Substitutions in a nanobody against a GST N-terminal domain-containing protein

The surface that the nanobody covers on this Bacillota target, a GST N-terminal domain-containing protein, is mostly helical, with adjoining loops and a little strand. It mixes nonpolar side chains with lysines, glutamates and histidines.

Target sequence: MFQMVGADWCDKCRKAKRVLQEKGLWEQIEYIDYDTPAGKKLAAQLGAEHIPFFVDQGELVEYVGQILHKLTEANLKKSLGLGGGEVFQ

Starting nanobody: QVQLQESGGGLVQAGGSLRLSCAASGSTLSINYVGWYRQAPGKQRELVAAIFSSGSTIYANSVKGRFTISRDNAANTVYLQMNSLKPEDTAVYYCNVIEGLGPSDFNDYWGQGTQVTVSS

Backbone model:
Amino acid sequence: MFQMVGADWCDKCRKAKRVLQEKGLWEQIEYIDYDTPAGKKLAAQLGAEHIPFFVDQGELVEYVGQILHKLTEANLKKSLGLGGGEVFQ
Amino acid sequence: QVQLQESGGGLVQAGGSLRLSCAASGSTLSINYVGWYRQAPGKQRELVAAIFSSGSTIYANSVKGRFTISRDNAANTVYLQMNSLKPEDTAVYYCNVIEGLGPSDFNDYWGQGTQVTVSS
Repeated sequence: MFQMVGADWCDKCRKAKRVLQEKGLWEQIEYIDYDTPAGKKLAAQLGAEHIPFFVDQGELVEYVGQILHKLTEANLKKSLGLGGGEVFQ
Repeated sequence: QVQLQESGGGLVQAGGSLRLSCAASGSTLSINYVGWYRQAPGKQRELVAAIFSSGSTIYANSVKGRFTISRDNAANTVYLQMNSLKPEDTAVYYCNVIEGLGPSDFNDYWGQGTQVTVSS
């Protein structure tokens, strides 16, 4: 499960969402609002000092290149249709 | 301010080869992601190949074994070697760079595109 913790008032969060949407990667992400107990708990547990931050399998992923690499791989595996031939979006 | 210039497109016979170049210029660049995308008339833009700062590469299934992405960091340039070209590879090819100046900072840049036309 790949997660992004962010907020609508955060310019960098909106930019990250827009860029990921443009690349068709946003559907792979569970969005968590930082201004909720869940968002604040994740930030405290993982030591995240900024939003947005990304979480893969409970671990913080802060490097943009790694974020894009993981999401792009997951998206292409989904498009291969290992369970039934899904169309790449 | 990163500026991207694609080159190397053109008309080629099916089975032929082309090499696309994407040269970056402007302010100091920290490259985290470089992707080649293509868009054919009436179709959505699609990822063709990507190279990451680690040197790892990813290819769309339609181009695996025929296309190779590579990077020359000293020249600040990324290449797409396209072999065994097919008419369905006809499209405008775009270079995309995501520059990370800080944690989770998605600085997105696109080139103007270069036309590739593969005749049967």

Residues are numbered sequentially along each chain, without an antibody numbering scheme. All structures and outcomes here were computed, not measured. Each variant was made from the running best, initially the starting nanobody, and compared with it.

1. Changing isoleucine 58 to valine in CDR2 and proline 103 to asparagine in CDR3 left predicted binding about the same. Ile58 had lain against the target's His69, Thr72, Glu73 and Leu76, of which the shorter valine reached only Leu76. Asn103 met target His50, whereas the proline had only grazed Glu62. Neither substitution was kept.

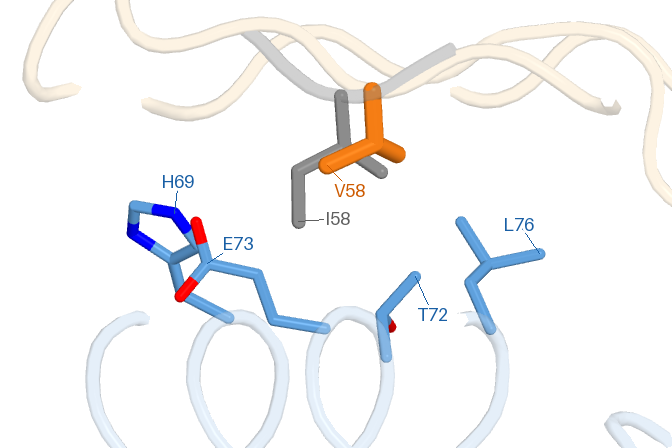
Isoleucine 58 to valine beside target His69, Thr72, Glu73 and Leu76, with the old side chain gray, the new one orange and target residues blue. Throughout, dashed lines are the polar contacts of just the one model drawn; a bond that most other predictions lack is treated as absent in the text.

2. With isoleucine 98 to glutamate and phenylalanine 106 to aspartate, both in CDR3, predicted binding was far weaker. The variant could not be placed reliably on the target. Ile98 had touched target Lys23 and Leu68, while Phe106 had occupied a nonpolar patch including Ala16, Val19 and Val64. Burying carboxylates there would probably be costly, though the two effects were not separated.

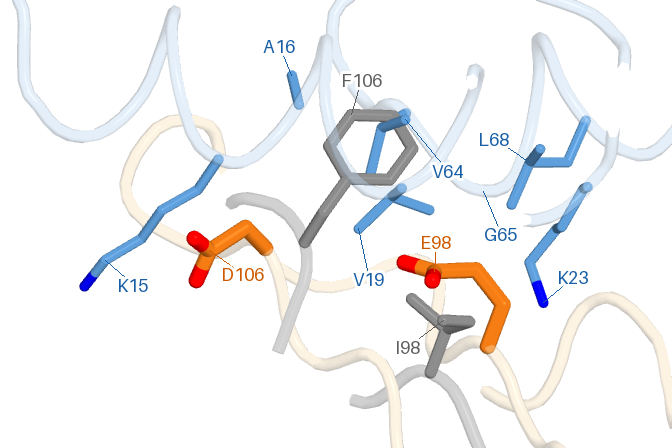
Isoleucine 98 to glutamate and phenylalanine 106 to aspartate near target Val19, Lys23, Val64 and Leu68.

3. Isoleucine 98 to glycine, on its own, weakened predicted binding. Lacking a side chain, this position lost target Leu68 and only brushed Lys23. A new salt bridge from the binder's Asp105 to target Lys15 did not compensate, suggesting that nonpolar bulk at 98 mattered.

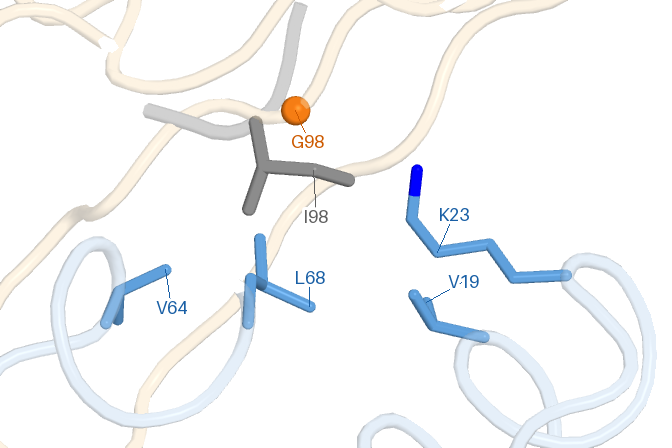
Isoleucine 98 to glycine near target Val19, Lys23, Val64 and Leu68.

4. Serine 56 to alanine in CDR2 and serine 104 to alanine in CDR3 together gave weaker predicted binding. Position 56 hardly touched target His69 in either form. Ala104 lost the serine's hydrogen bond to the backbone of target Pro52, and the binder shifted its seating. That lost bond may have contributed, but neither substitution was tested alone.

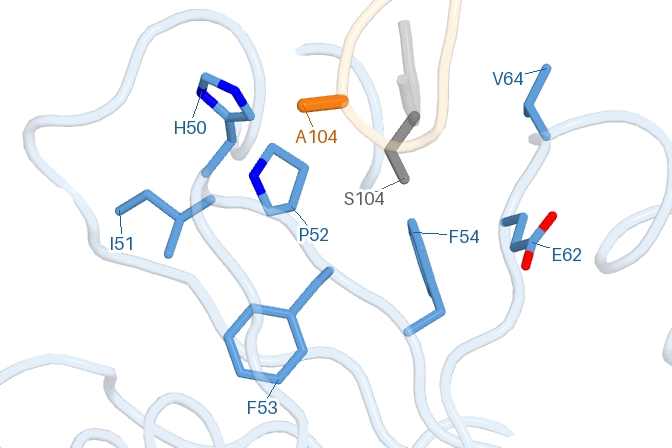
Serine 104 to alanine near target His50, Ile51, Pro52 and Glu62.

5. Replacing asparagine 107 with serine in CDR3 made little difference to predicted binding. The asparagine's hydrogen bond to target Lys15 disappeared, while the binder's Asp105 formed a salt bridge with that lysine, possibly making up for it. The running best stayed unchanged.

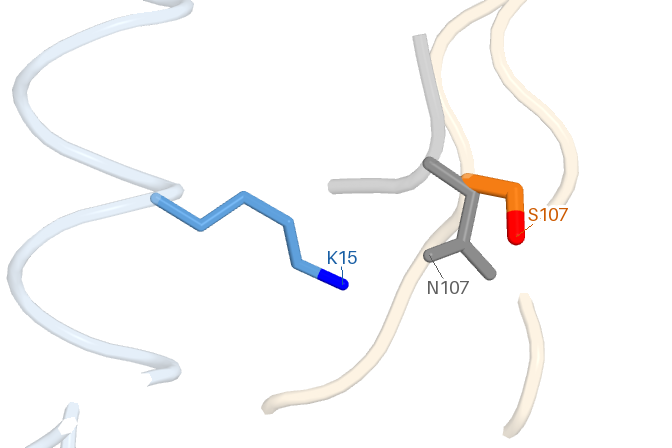
Asparagine 107 to serine beside target Lys15.

6. Tyrosine 33 to methionine in CDR1 made predicted binding far weaker. The tyrosine had rested on target Leu68, and without it no dependable bound arrangement emerged. A flexible methionine perhaps could not replace the broad, rigid surface of the ring.

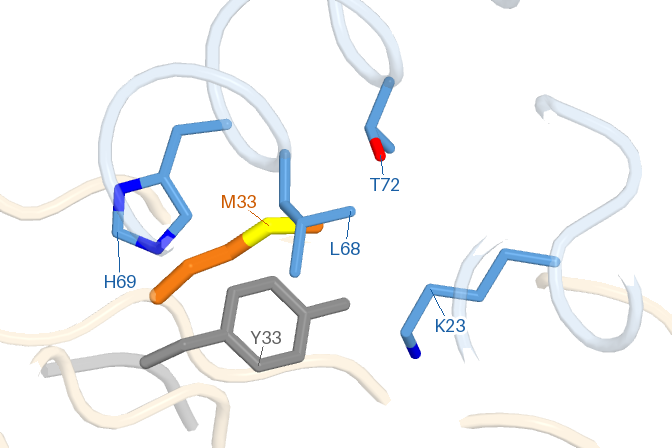
Tyrosine 33 to methionine near target Lys23, Leu68, His69 and Thr72.

7. Combining serine 104 to aspartate with phenylalanine 106 to arginine also left predicted binding far weaker. The complex was too uncertain for new contacts to be assigned. Arginine would bring a positive charge into the nonpolar patch that had held Phe106, close to the target's Lys12 and Lys15, which seems a poor match.

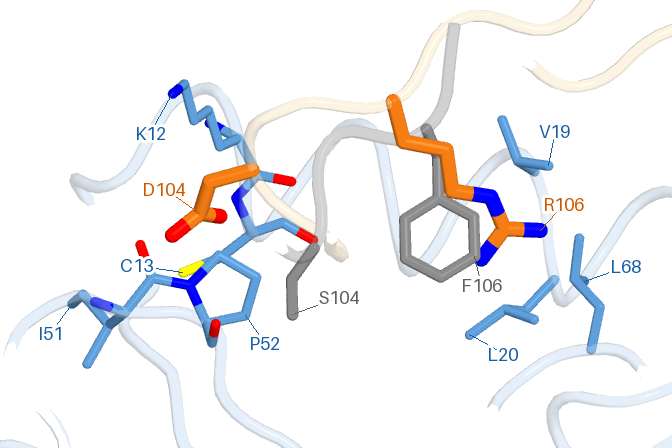
Serine 104 to aspartate and phenylalanine 106 to arginine, laid onto the earlier design's pose near target Lys12, Val19, Pro52 and Leu68.

8. When serine 104 to aspartate was made alone, predicted binding was essentially unchanged. The aspartate gave up the hydrogen bond to target Pro52 but touched His50 and formed a salt bridge with Lys12, apparently an even trade. It was not kept, but its tolerance pointed to Arg106 as the main problem in the previous variant.

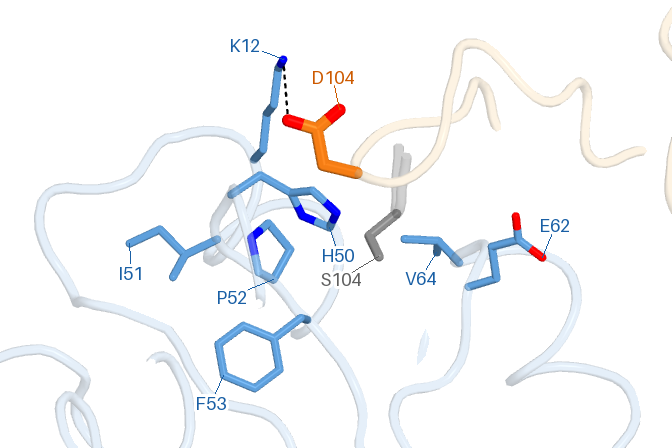
Serine 104 to aspartate near target Lys12, His50 and Pro52.

9. Glycine 100 to aspartate in CDR3 strengthened predicted binding. The glycine had made no lasting contact, whereas the aspartate lay against target Tyr63 and hydrogen-bonded to the backbone of Gly65. Backbone amides at the start of a helix often welcome a carboxylate, which may explain the gain. This variant became the running best.

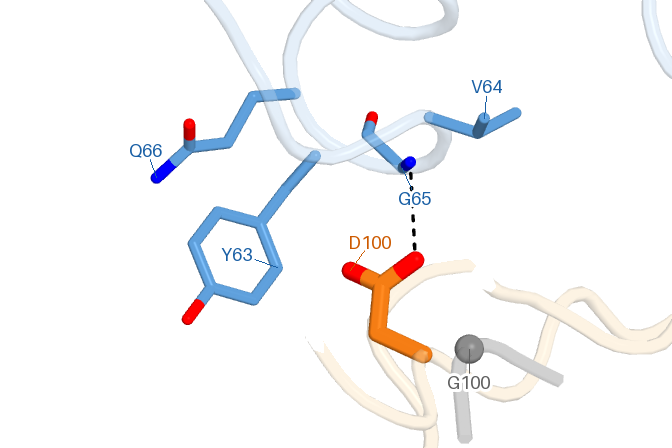
Glycine 100 to aspartate beside target Tyr63, Val64, Gly65 and Gln66.

10. After serine 104 to glutamate and aspartate 108 to leucine, both in CDR3, predicted binding was far weaker. No trustworthy position was found for the binder. Ser104 had been hydrogen-bonded to the target backbone at Pro52 and Glu62. Asp108, although near the like-charged target Glu22, had formed a salt bridge with Lys23 that leucine cannot make. Either change could have been responsible.

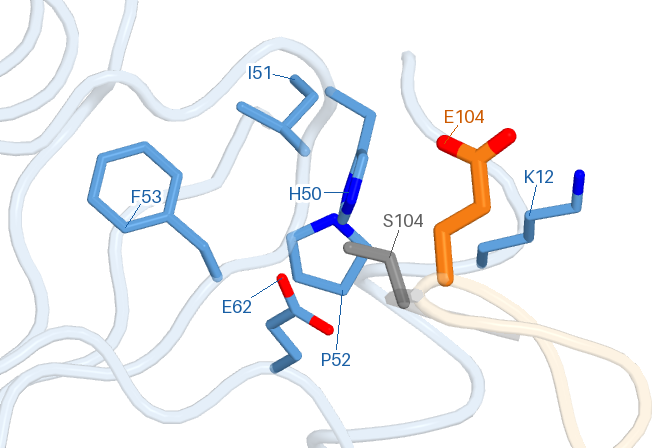
Serine 104 to glutamate near target Lys12, His50, Pro52 and Glu62.

11. Asparagine 107 to aspartate left predicted binding roughly level. A salt bridge to target Lys15 replaced the hydrogen bond, but such pairs often add little when water competes for both partners. The asparagine was retained.

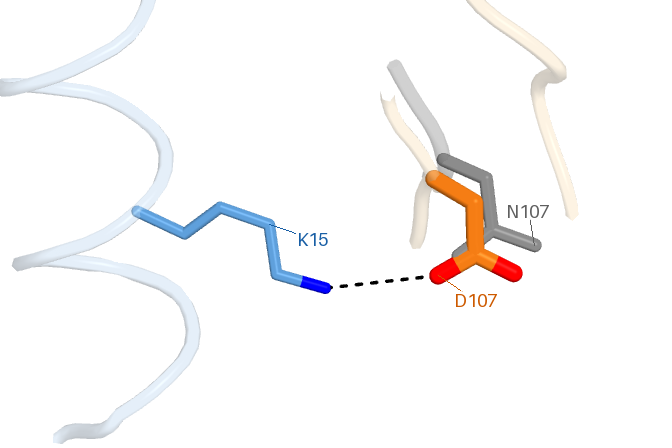
Asparagine 107 to aspartate beside target Lys15.

12. Changing phenylalanine 52 to tyrosine in CDR2 produced stronger predicted binding. In the running best, the phenylalanine had contacted only target His69, while tyrosine also reached Gly65 and Gln66. The binder's Tyr33 and Ser56 engaged His69 too, the serine through a hydrogen bond. The added hydroxyl seemed to suit this partly polar helix face, and Tyr52 was carried forward.

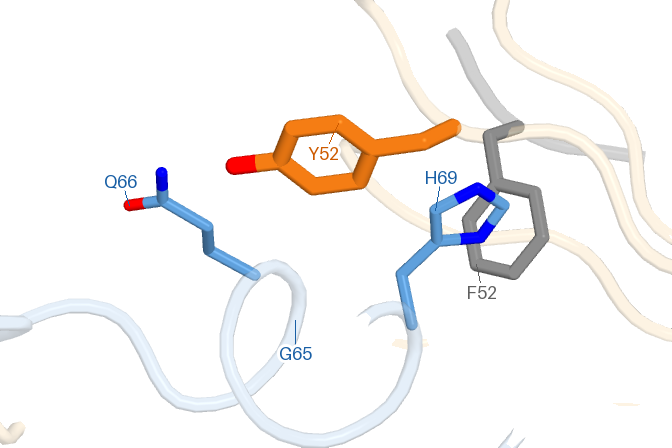
Phenylalanine 52 to tyrosine beside target Gly65, Gln66 and His69.

13. Serine 104 to phenylalanine with asparagine 107 to tryptophan made predicted binding far weaker. Phe104 touched target Pro52, Phe54 and Glu62 but lost the hydrogen bond to Pro52, and Trp107 only skimmed Lys15. The binder's Tyr52 also lost target Gly65 and Gln66, so the added bulk may have disturbed the fit well beyond CDR3.

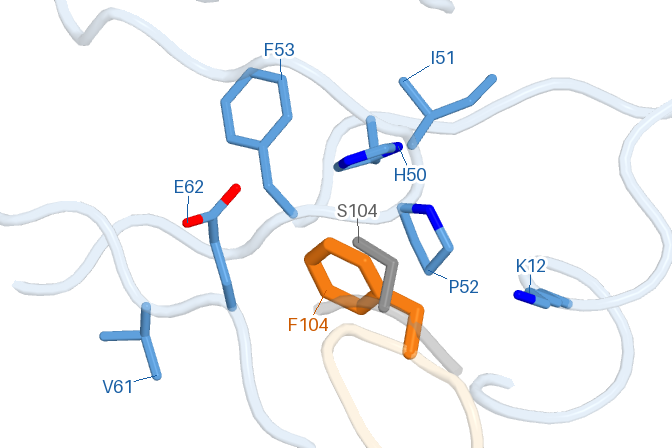
Serine 104 to phenylalanine near target His50, Pro52 and Glu62.

14. Isoleucine 58 to leucine, together with glutamate 99 to glutamine in CDR3, gave stronger predicted binding. Leu58 kept target His69, Thr72 and Glu73 but no longer met Leu76, and position 99 made no stable contact before or after. These contacts did not explain the gain or show which substitution supplied it. Both entered the running best.

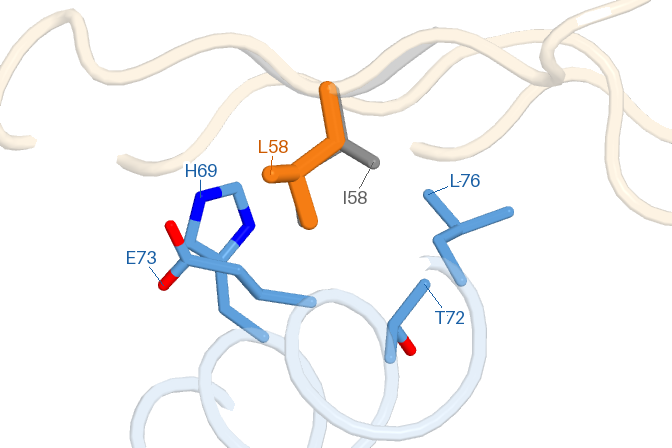
Isoleucine 58 to leucine beside target His69, Thr72, Glu73 and Leu76.

15. With serine 30 to glycine in CDR1 and serine 54 to asparagine in CDR2, predicted binding was stronger again. Neither position steadily touched the target in either form, and the binder's Ser104 lost its packing against target His50 and Ile51. The contacts offered no explanation, although a change in loop shape was possible. Both substitutions were kept.

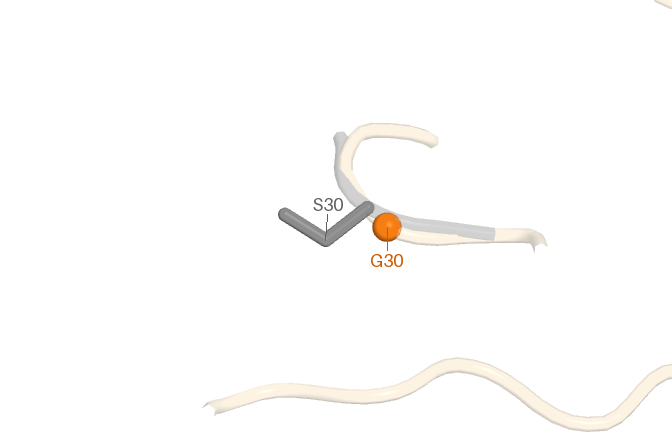
Serine 30 to glycine, with no target residue close enough to be drawn.

16. Reverting tyrosine 52 to phenylalanine weakened predicted binding. The ring kept target His69 but lost Gly65 and Gln66, and the binder's Tyr33 lost target Gly65 and His69. This mirrored variant 12 and supported a role for the hydroxyl, so the tyrosine stayed.

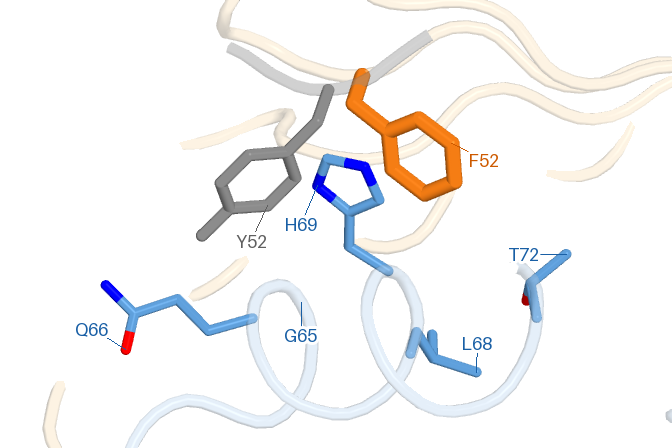
Tyrosine 52 to phenylalanine near target Gly65, Gln66 and His69.

17. Tyrosine 59 to leucine in CDR2 had no appreciable effect on predicted binding. Both side chains made only glancing contact with target Leu76, as expected at the rim of an interface. The substitution was not adopted.

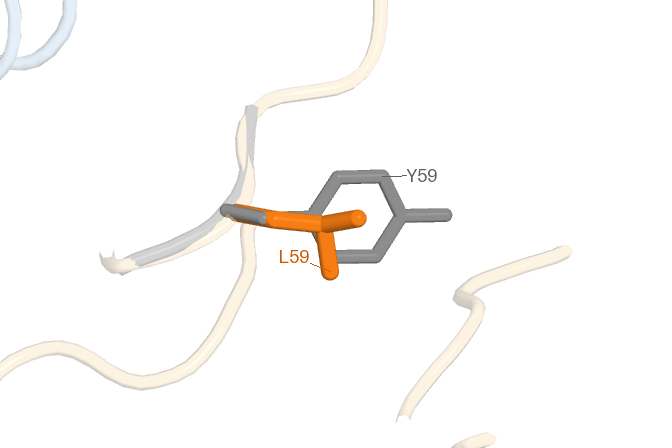
Tyrosine 59 to leucine, with no target residue close enough to be drawn.

18. Tyrosine 52 to lysine with phenylalanine 106 to leucine resulted in weaker predicted binding. Lys52 retained only target His69, and the binder's Ser56 lost its hydrogen bond to that histidine. Leu106 stayed in the nonpolar patch and reached target Lys12, but lost Val19 and a backbone hydrogen bond to Lys15. Removing either ring could have contributed, and the variant was set aside.

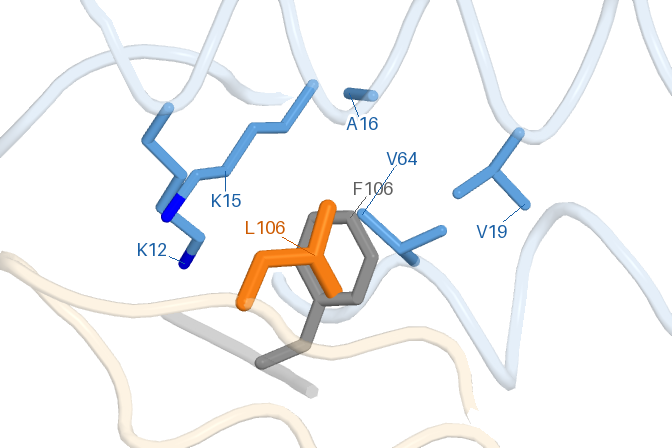
Phenylalanine 106 to leucine near target Lys12, Lys15, Ala16, Val19 and Val64.

The best design overall was variant 15, with far stronger predicted binding than the start and a confidently modelled interface. It carried serine 30 to glycine, phenylalanine 52 to tyrosine, serine 54 to asparagine, isoleucine 58 to leucine, glutamate 99 to glutamine and glycine 100 to aspartate.

Final nanobody: QVQLQESGGGLVQAGGSLRLSCAASGSTLGINYVGWYRQAPGKQRELVAAIYSNGSTLYANSVKGRFTISRDNAANTVYLQMNSLKPEDTAVYYCNVIQDLGPSDFNDYWGQGTQVTVSS

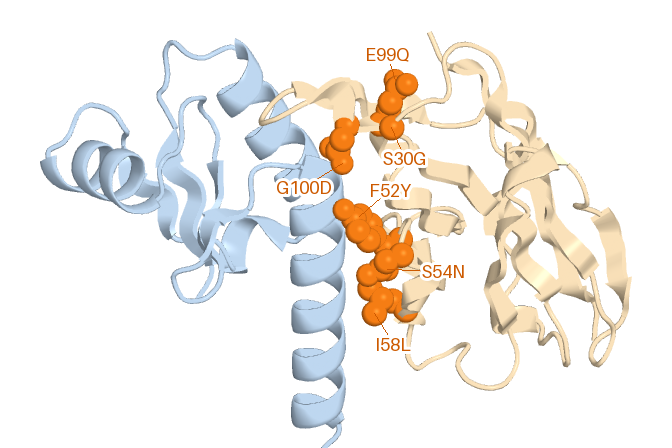
The whole final complex, with the target pale blue, the binder pale orange and side chains that differ from the start as orange spheres.

Along the target helix bearing Gly65, Leu68 and His69, the predictions favored tyrosines at binder positions 33 and 52, a bulky nonpolar residue at 98, and an aspartate at 100 to meet the backbone. Leu58 fitted farther along that helix, although its own contribution was not isolated. On the patch around target Ala16, Val19 and Val64, they favored keeping the binder's Phe106. Position 104 accepted serine or aspartate, both small and polar, and the binder's Asp105 and Asp108 paired with target Lys12 and Lys23 in the final model. Binder position 59 tolerated leucine, and 107 tolerated small polar replacements.

The predictions argued against putting charge at binder position 106, removing the side chain at 98, or giving up either the Tyr33 ring or the Tyr52 hydroxyl. Paired substitutions also cautioned, less conclusively, against large side chains at 104 and 107 and against losing Asp108.